Mutations in a nanobody modelled against a Capnocytophaga helix-turn-helix protein

A tyrosine, offering both an aromatic face and a hydroxyl group, stood on a helix at the chosen site of the target, a DNA-binding helix-turn-helix protein from Capnocytophaga. The binder was a nanobody of 118 residues. All structures and effects on binding described here were computed, and none was measured.

Target sequence: MNNNEILERIKKIRNLRGVKQEYIALQMGMSQSTYSKIENGNQKLTFEVIEKIADVLNIPINHLTQKGIQIIL

Starting nanobody: QVQLQESGGGLVQAGGSLRLSCAASGYTYGLSNYGWYRQAPGKEREFVAAILGSGSTSYADSVKGRFTISRDNAKNTVYLQMNSLKPEDTAVYYCAAVDSGGRLEIYWGQGTQVTVSS

Modelled complex:
């Protein structure tokens, strides 16, 4: 999958669970503005960052990265 | 529940130092990551510093080299040592902690006022 598709899944899952960007940012040790830049595609999305986000959201990483997977929440 | 109590704020002259404390009490199981935030009148709350359960720390650019976050796990307390204070550091300082449980929420303290006079 490309990064834009991964970011859209992250946004969907975060919104469906009612999770604020500030929560994820604190769990990752960064400012909310830095996390927002990542989530909106204004900063590089590395595999390590995807792994951390999946861990914070408590989902398998393949829910973010695998083509054709259905997101069930 | 979780309660966060900030202390150590006050009035200090520019160039001075203060040490803020944040004591966590109540059901603190699972609290591992803490942050300090601040809000000046008429401005949005902004990130100051974070300390993770791993011990890793991070800082806003405006405070790097002047502020140090640390923790004492035996006391469930997080500290913010603020050196070389400037009038621009004047704000209400808030402690925050995140619950690793299923609620996915940030817990906030009530805030402590820091006023830096020129």

Residues were numbered sequentially along each chain, without an antibody numbering scheme. That tyrosine, Tyr23, shared its helix with Glu22, Leu26, Gln27 and Met28, and a loop followed from Gly29 to Ser31. The nanobody met this surface with its three binding loops (CDR1 to CDR3) and part of its framework. Each trial mutated the working design, the best so far, and was compared with it.

1. Asn33Gln, in CDR1, made the nanobody much less likely to bind, by the model. Asn33 had hydrogen-bonded to both the side chain and the backbone of the target's Gln27, whereas the mutant could not be placed reliably. Glutamine carries the same amide one carbon farther out, so these bonds probably depended on the shorter reach.

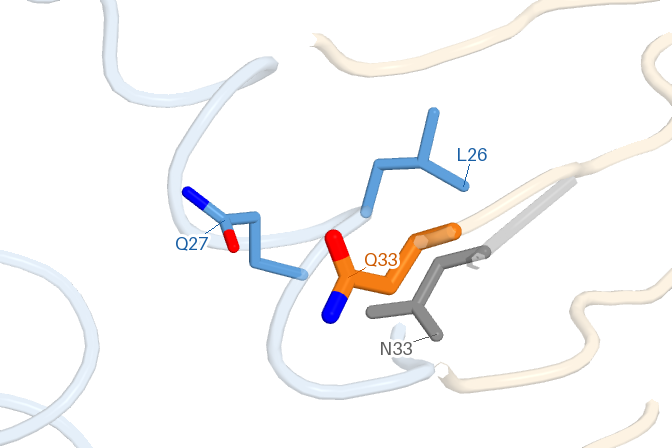
Asn33Gln beside the target's Leu26 and Gln27, with the old side chain in gray, the new one in orange and target residues in blue. The close-ups each come from a single predicted structure, whose polar contacts are dashed; the description keeps to bonds found in a majority of the models.

2. With Leu52Arg, in CDR2, predicted binding became far less likely. Leu52 had rested against the target's Met28 and Gly29, where the helix gives way to the loop. No dependable complex emerged with arginine, whose long, charged side chain was presumably ill suited to this close nonpolar contact.

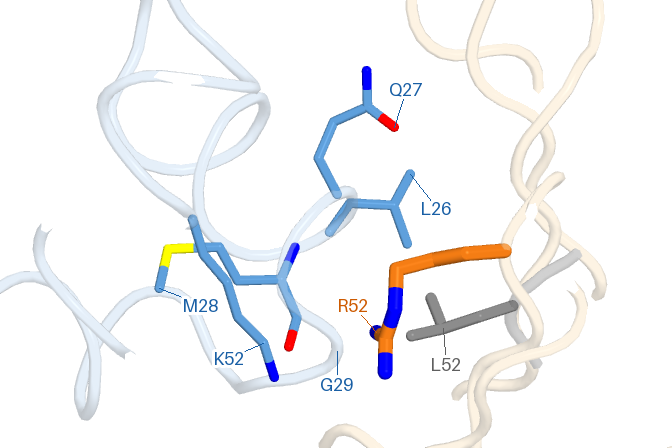
Leu52Arg with target residues Leu26 to Gly29 and Lys52.

3. Leu52Gln was also much less likely to bind in the model. The leucine's contact with the target's Met28 and Gly29 gave way to an uncertain arrangement of the chains. Since glutamine is neutral, positive charge alone could not account for both losses at this position; polarity or length may have mattered.

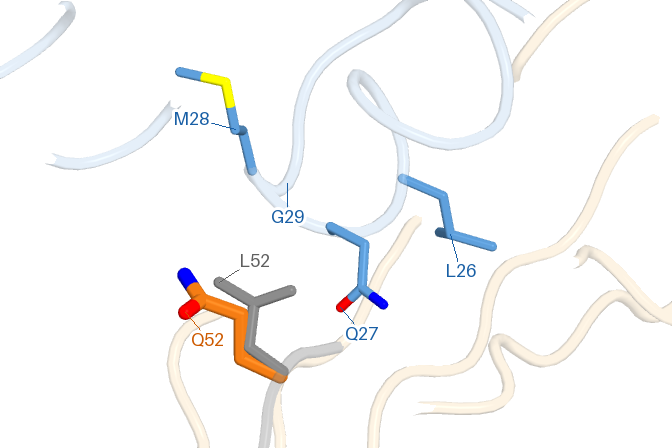
Leu52Gln, laid onto the earlier design's pose, with target residues Leu26 to Gly29.

4. Leu52Phe sharply lowered the predicted chance of binding. Phenylalanine preserved the hydrophobic character of the leucine but yielded no trustworthy pose. The surface at the target's Met28 and Gly29 thus seemed to select for shape as well, with little room for a rigid ring.

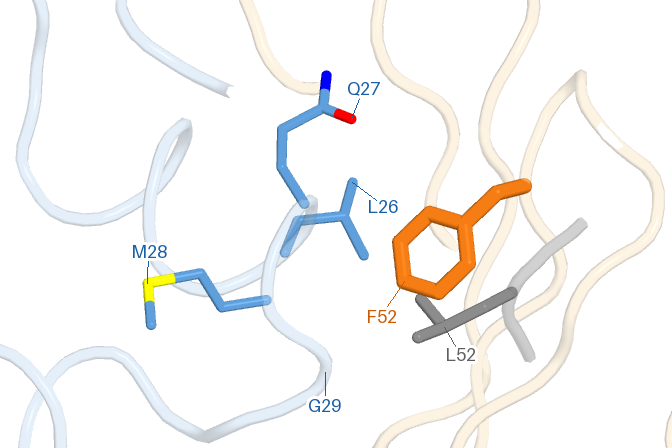
Leu52Phe with target residues Leu26 to Gly29.

5. Leu104Tyr, in CDR3, was more likely to bind, by the model. Leu104 had touched the target's Val19 and Tyr23. Tyrosine kept these contacts, extended to Arg17 and Leu57, and hydrogen-bonded to Arg17 and the Leu57 backbone. A ring with a polar tip appeared to suit this nonpolar patch and its polar rim, outweighing the loss of the bond from the nanobody's Asn33 to the target's Gln27 backbone. The mutant became the working design.

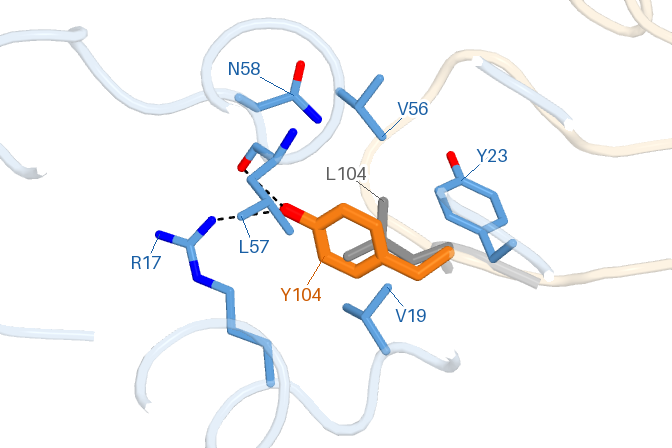
Leu104Tyr with the target's Arg17, Val19, Tyr23 and Val56 to Asn58.

6. Tyr104Ile reduced the modelled likelihood of binding. Isoleucine still lay against the target's Val19 and Tyr23, much as leucine had, but the contacts and hydrogen bonds with Arg17 and Leu57 were gone. This supported the inference that tyrosine's advantage came from reaching those residues.

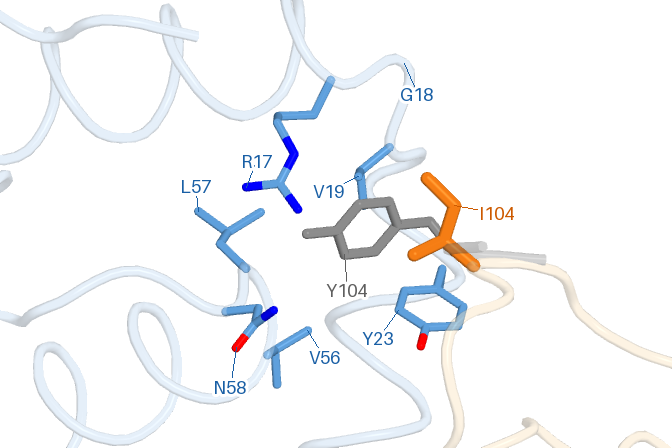
Tyr104Ile with the target's Arg17 to Val19, Tyr23 and Val56 to Asn58.

7. After Tyr104Arg, the model judged binding much less likely. It found no reliable placement to replace the one in which tyrosine had linked the target's Arg17 and Leu57. Arginine is long and can donate hydrogen bonds, but it would bring positive charge near Arg17 and probably cover Val19 poorly.

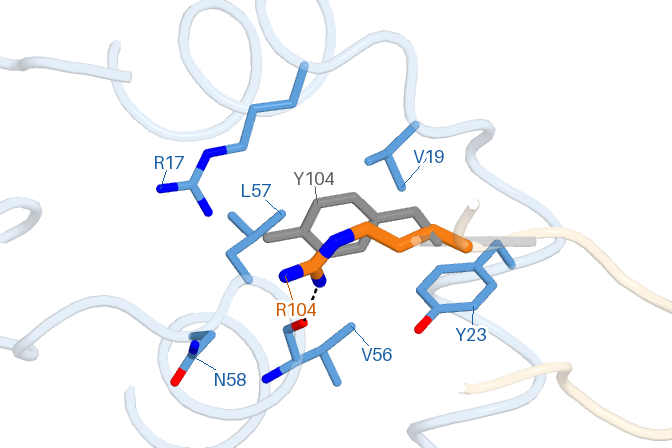
Tyr104Arg with the target's Arg17, Val19, Tyr23 and Val56 to Asn58.

8. Val98Lys, also in CDR3, left the nanobody far less likely to bind, according to the model. Valine had nestled among the target's Tyr23, Leu26 and Gln27, and with lysine the complex was poorly defined. A long, charged side chain was plausibly hard to accommodate so close to the helix.

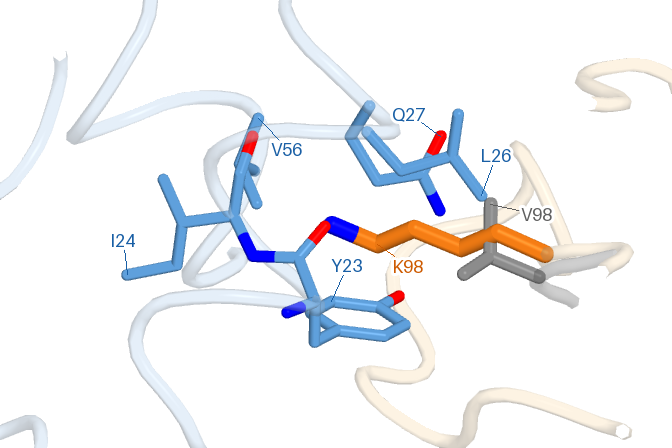
Val98Lys, laid onto the earlier design's pose, with the target's Tyr23, Ile24, Leu26, Gln27 and Val56.

9. For Tyr104His, the computed chance of binding fell steeply. No convincing pose remained, although histidine is aromatic and can form hydrogen bonds. Being shorter than tyrosine and more polar than leucine or isoleucine, it may have neither reached the target's Arg17 and Leu57 nor suited the nonpolar surface at Val19 and Tyr23.

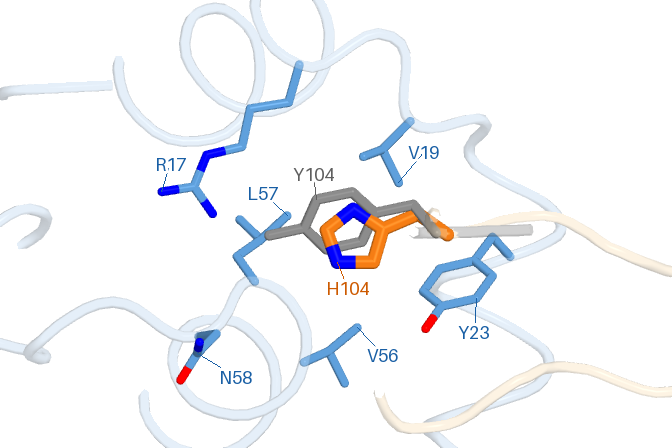
Tyr104His with the target's Arg17, Val19, Tyr23 and Val56 to Asn58.

10. Ser58Arg, in CDR2, was predicted to be much less likely to bind. The serine had formed a hydrogen bond with the backbone of the target's Gly29, but the mutant's position on the target was uncertain. Arginine was probably too long to make this short-range bond without displacing its neighbours.

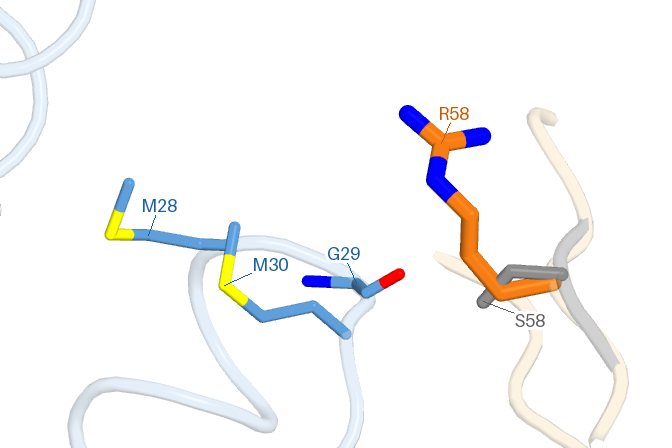
Ser58Arg, laid onto the earlier design's pose, with target residues Met28 to Met30.

11. Ala96Val, at the base of CDR3, made binding far less likely in the model. Alanine had only grazed the target's Leu26, and valine gave no credible complex. So faint a contact did not explain the loss, though the added methyl groups may have crowded the interface or the nanobody itself.

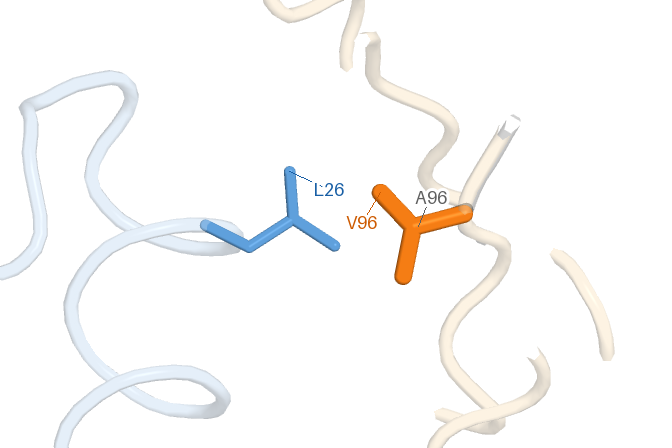
Ala96Val with the target's Leu26.

12. Leu52Thr was less likely to bind, by the model. In the working design Leu52 lay against the target's Gly29, which the shorter threonine scarcely reached. The nanobody's Asn33 regained its bond to the target's Gln27 backbone, evidently without compensating. Unlike arginine, glutamine and phenylalanine, threonine preserved a defined complex, suggesting that too little reach was better tolerated here than too much.

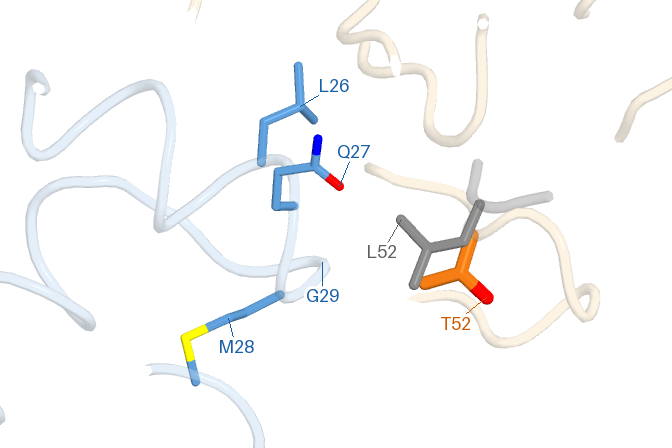
Leu52Thr with target residues Leu26 to Gly29.

13. Ile106Val, in CDR3, greatly diminished the predicted likelihood of binding. Isoleucine had lain across the target's Glu22 and Tyr23, and the valine mutant could not be positioned with confidence. The two residues differ by only one carbon, so the full length of isoleucine was probably needed to fill the space against the helix.

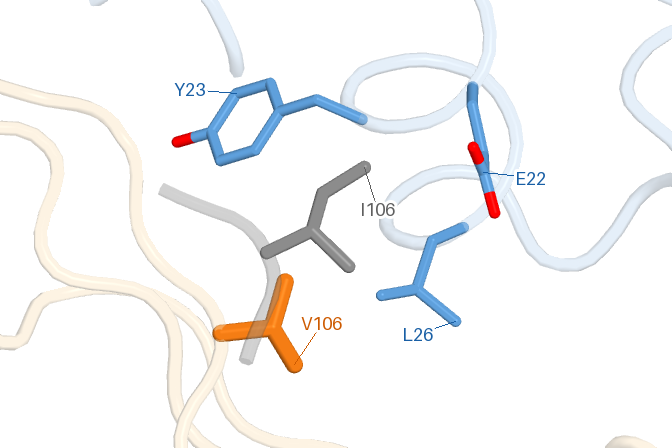
Ile106Val with the target's Glu22, Tyr23 and Leu26.

14. The model found Val98Ile much less likely to bind. Valine's fit among the target's Tyr23, Leu26 and Gln27 was replaced by an unresolved pose. Because isoleucine is uncharged and only slightly larger, limited space offered an explanation that covered both this mutation and the earlier lysine.

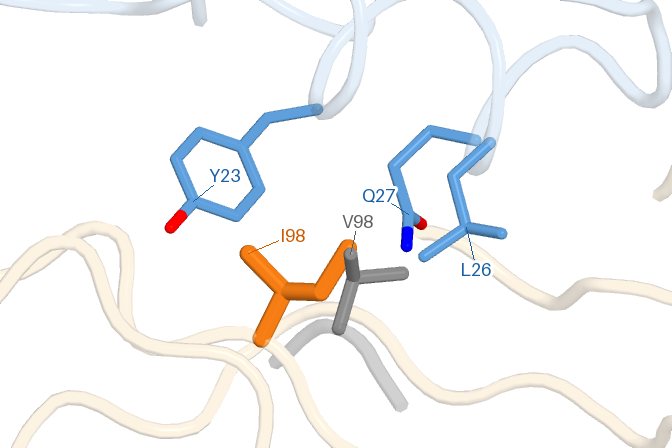
Val98Ile with the target's Tyr23, Leu26 and Gln27.

15. With Val98Pro, the model found the nanobody more likely to bind. Proline touched the same target residues as valine: Tyr23, Leu26 and Gln27. The gains lay elsewhere, as the nanobody's Tyr37 met the target's Leu26, its Ala50 met Gly29, and its Leu52 recovered contact with Met28. The compact ring may have stiffened CDR3 and let the surfaces settle closer together. This mutation joined Tyr104 in the working design.

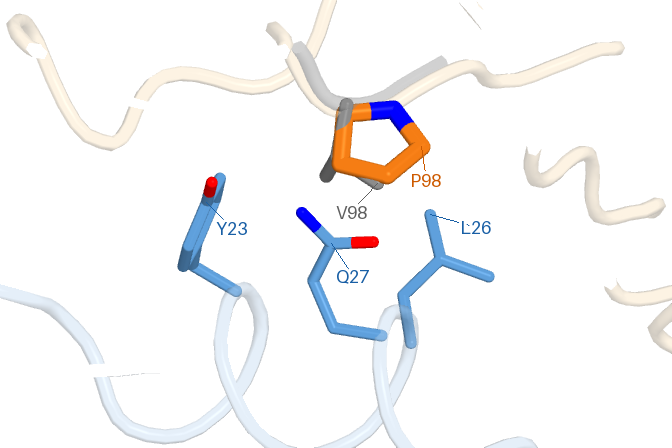
Val98Pro with the target's Tyr23, Leu26 and Gln27.

16. Pro98Leu brought a large drop in the modelled chance of binding. Where proline had fitted against the target's Tyr23, Leu26 and Gln27, leucine produced no settled complex. It removed the backbone constraint and added bulk, and bulk seemed the likelier cause, since valine had been tolerated while lysine and isoleucine had not.

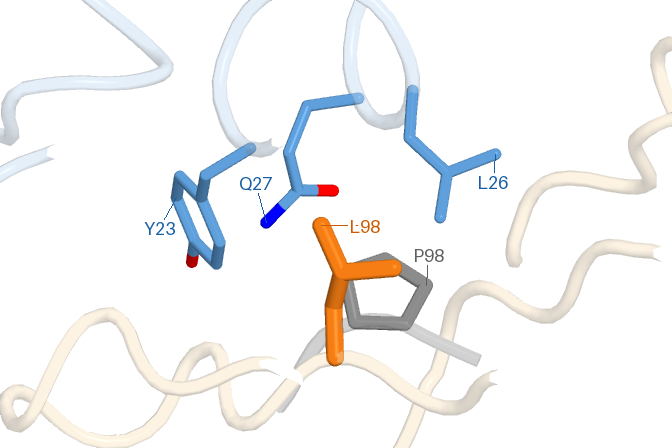
Pro98Leu with the target's Tyr23, Leu26 and Gln27.

17. Asp99Glu, in CDR3, left the nanobody about as likely to bind as before, by the model. Both residues hydrogen-bonded to the target's Tyr23 through their own backbone, so lengthening the acidic side chain presumably changed little that mattered. The working design kept Asp99.

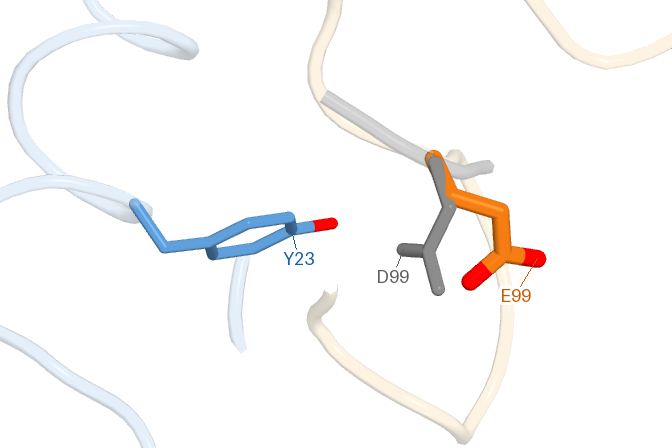
Asp99Glu with the target's Tyr23.

18. Ser58Asn made no appreciable difference to the predicted likelihood of binding. Asparagine maintained the hydrogen bond to the target's Gly29 backbone, and the backbone of the nanobody's Gly101 gained one to the target's Tyr23, without evident benefit. Either small polar residue appeared to serve where arginine had not, and Ser58 was retained.

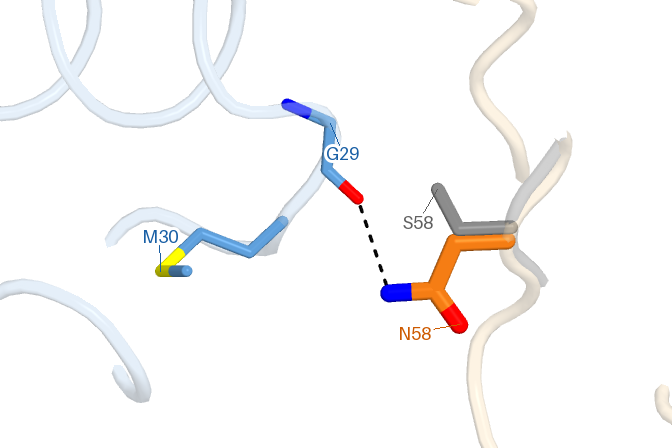
Ser58Asn in the nanobody, with the target's Gly29 and Met30.

The best design overall was that of trial 15, carrying Leu104Tyr and Val98Pro. By the model it was far more likely to bind than the starting nanobody, and its interface was predicted with confidence.

Final nanobody: QVQLQESGGGLVQAGGSLRLSCAASGYTYGLSNYGWYRQAPGKEREFVAAILGSGSTSYADSVKGRFTISRDNAKNTVYLQMNSLKPEDTAVYYCAAPDSGGRYEIYWGQGTQVTVSS

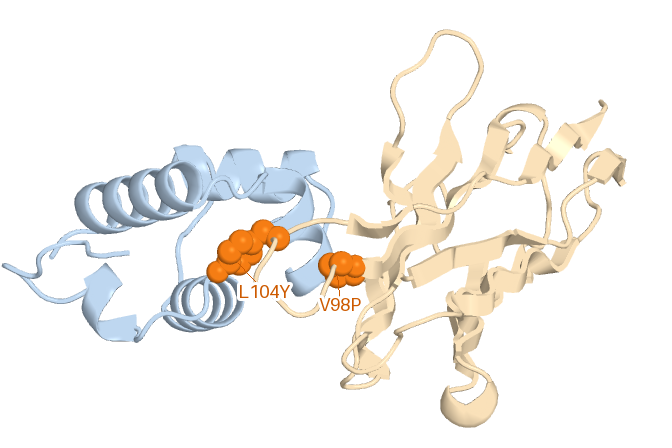
The final complex, with the target in pale blue, the nanobody in pale orange and the side chains that differ from the start as orange spheres.

The predictions favored a binder that fitted closely along the target's helix from Glu22 to Gln27. In CDR3 this meant a compact residue at position 98, preferably proline, together with alanine at 96 and isoleucine at 106. At 104 they favored tyrosine, which covered the target's Val19 and Tyr23 while hydrogen-bonding to Arg17 and the Leu57 backbone. In the other loops they favored asparagine at 33 for the target's Gln27, leucine at 52 for Met28 and Gly29, and serine or asparagine at 58 for the Gly29 backbone. Position 99 bonded through its backbone and accepted either acidic residue.

The framework completed the modelled interface, although its residues were never varied: Arg45 formed a salt bridge with the target's Glu22, Trp108 lay against the same glutamate, Tyr37 met Leu26, and Phe47 covered Met30 and Ser31. The predictions argued against long, positively charged side chains at nanobody positions 52, 58, 98 and 104, against added length or bulk at 33, 52, 96 and 98, and against shorter side chains at 52, 104 and 106. On this surface, even a difference of one carbon could make predicted binding much less likely.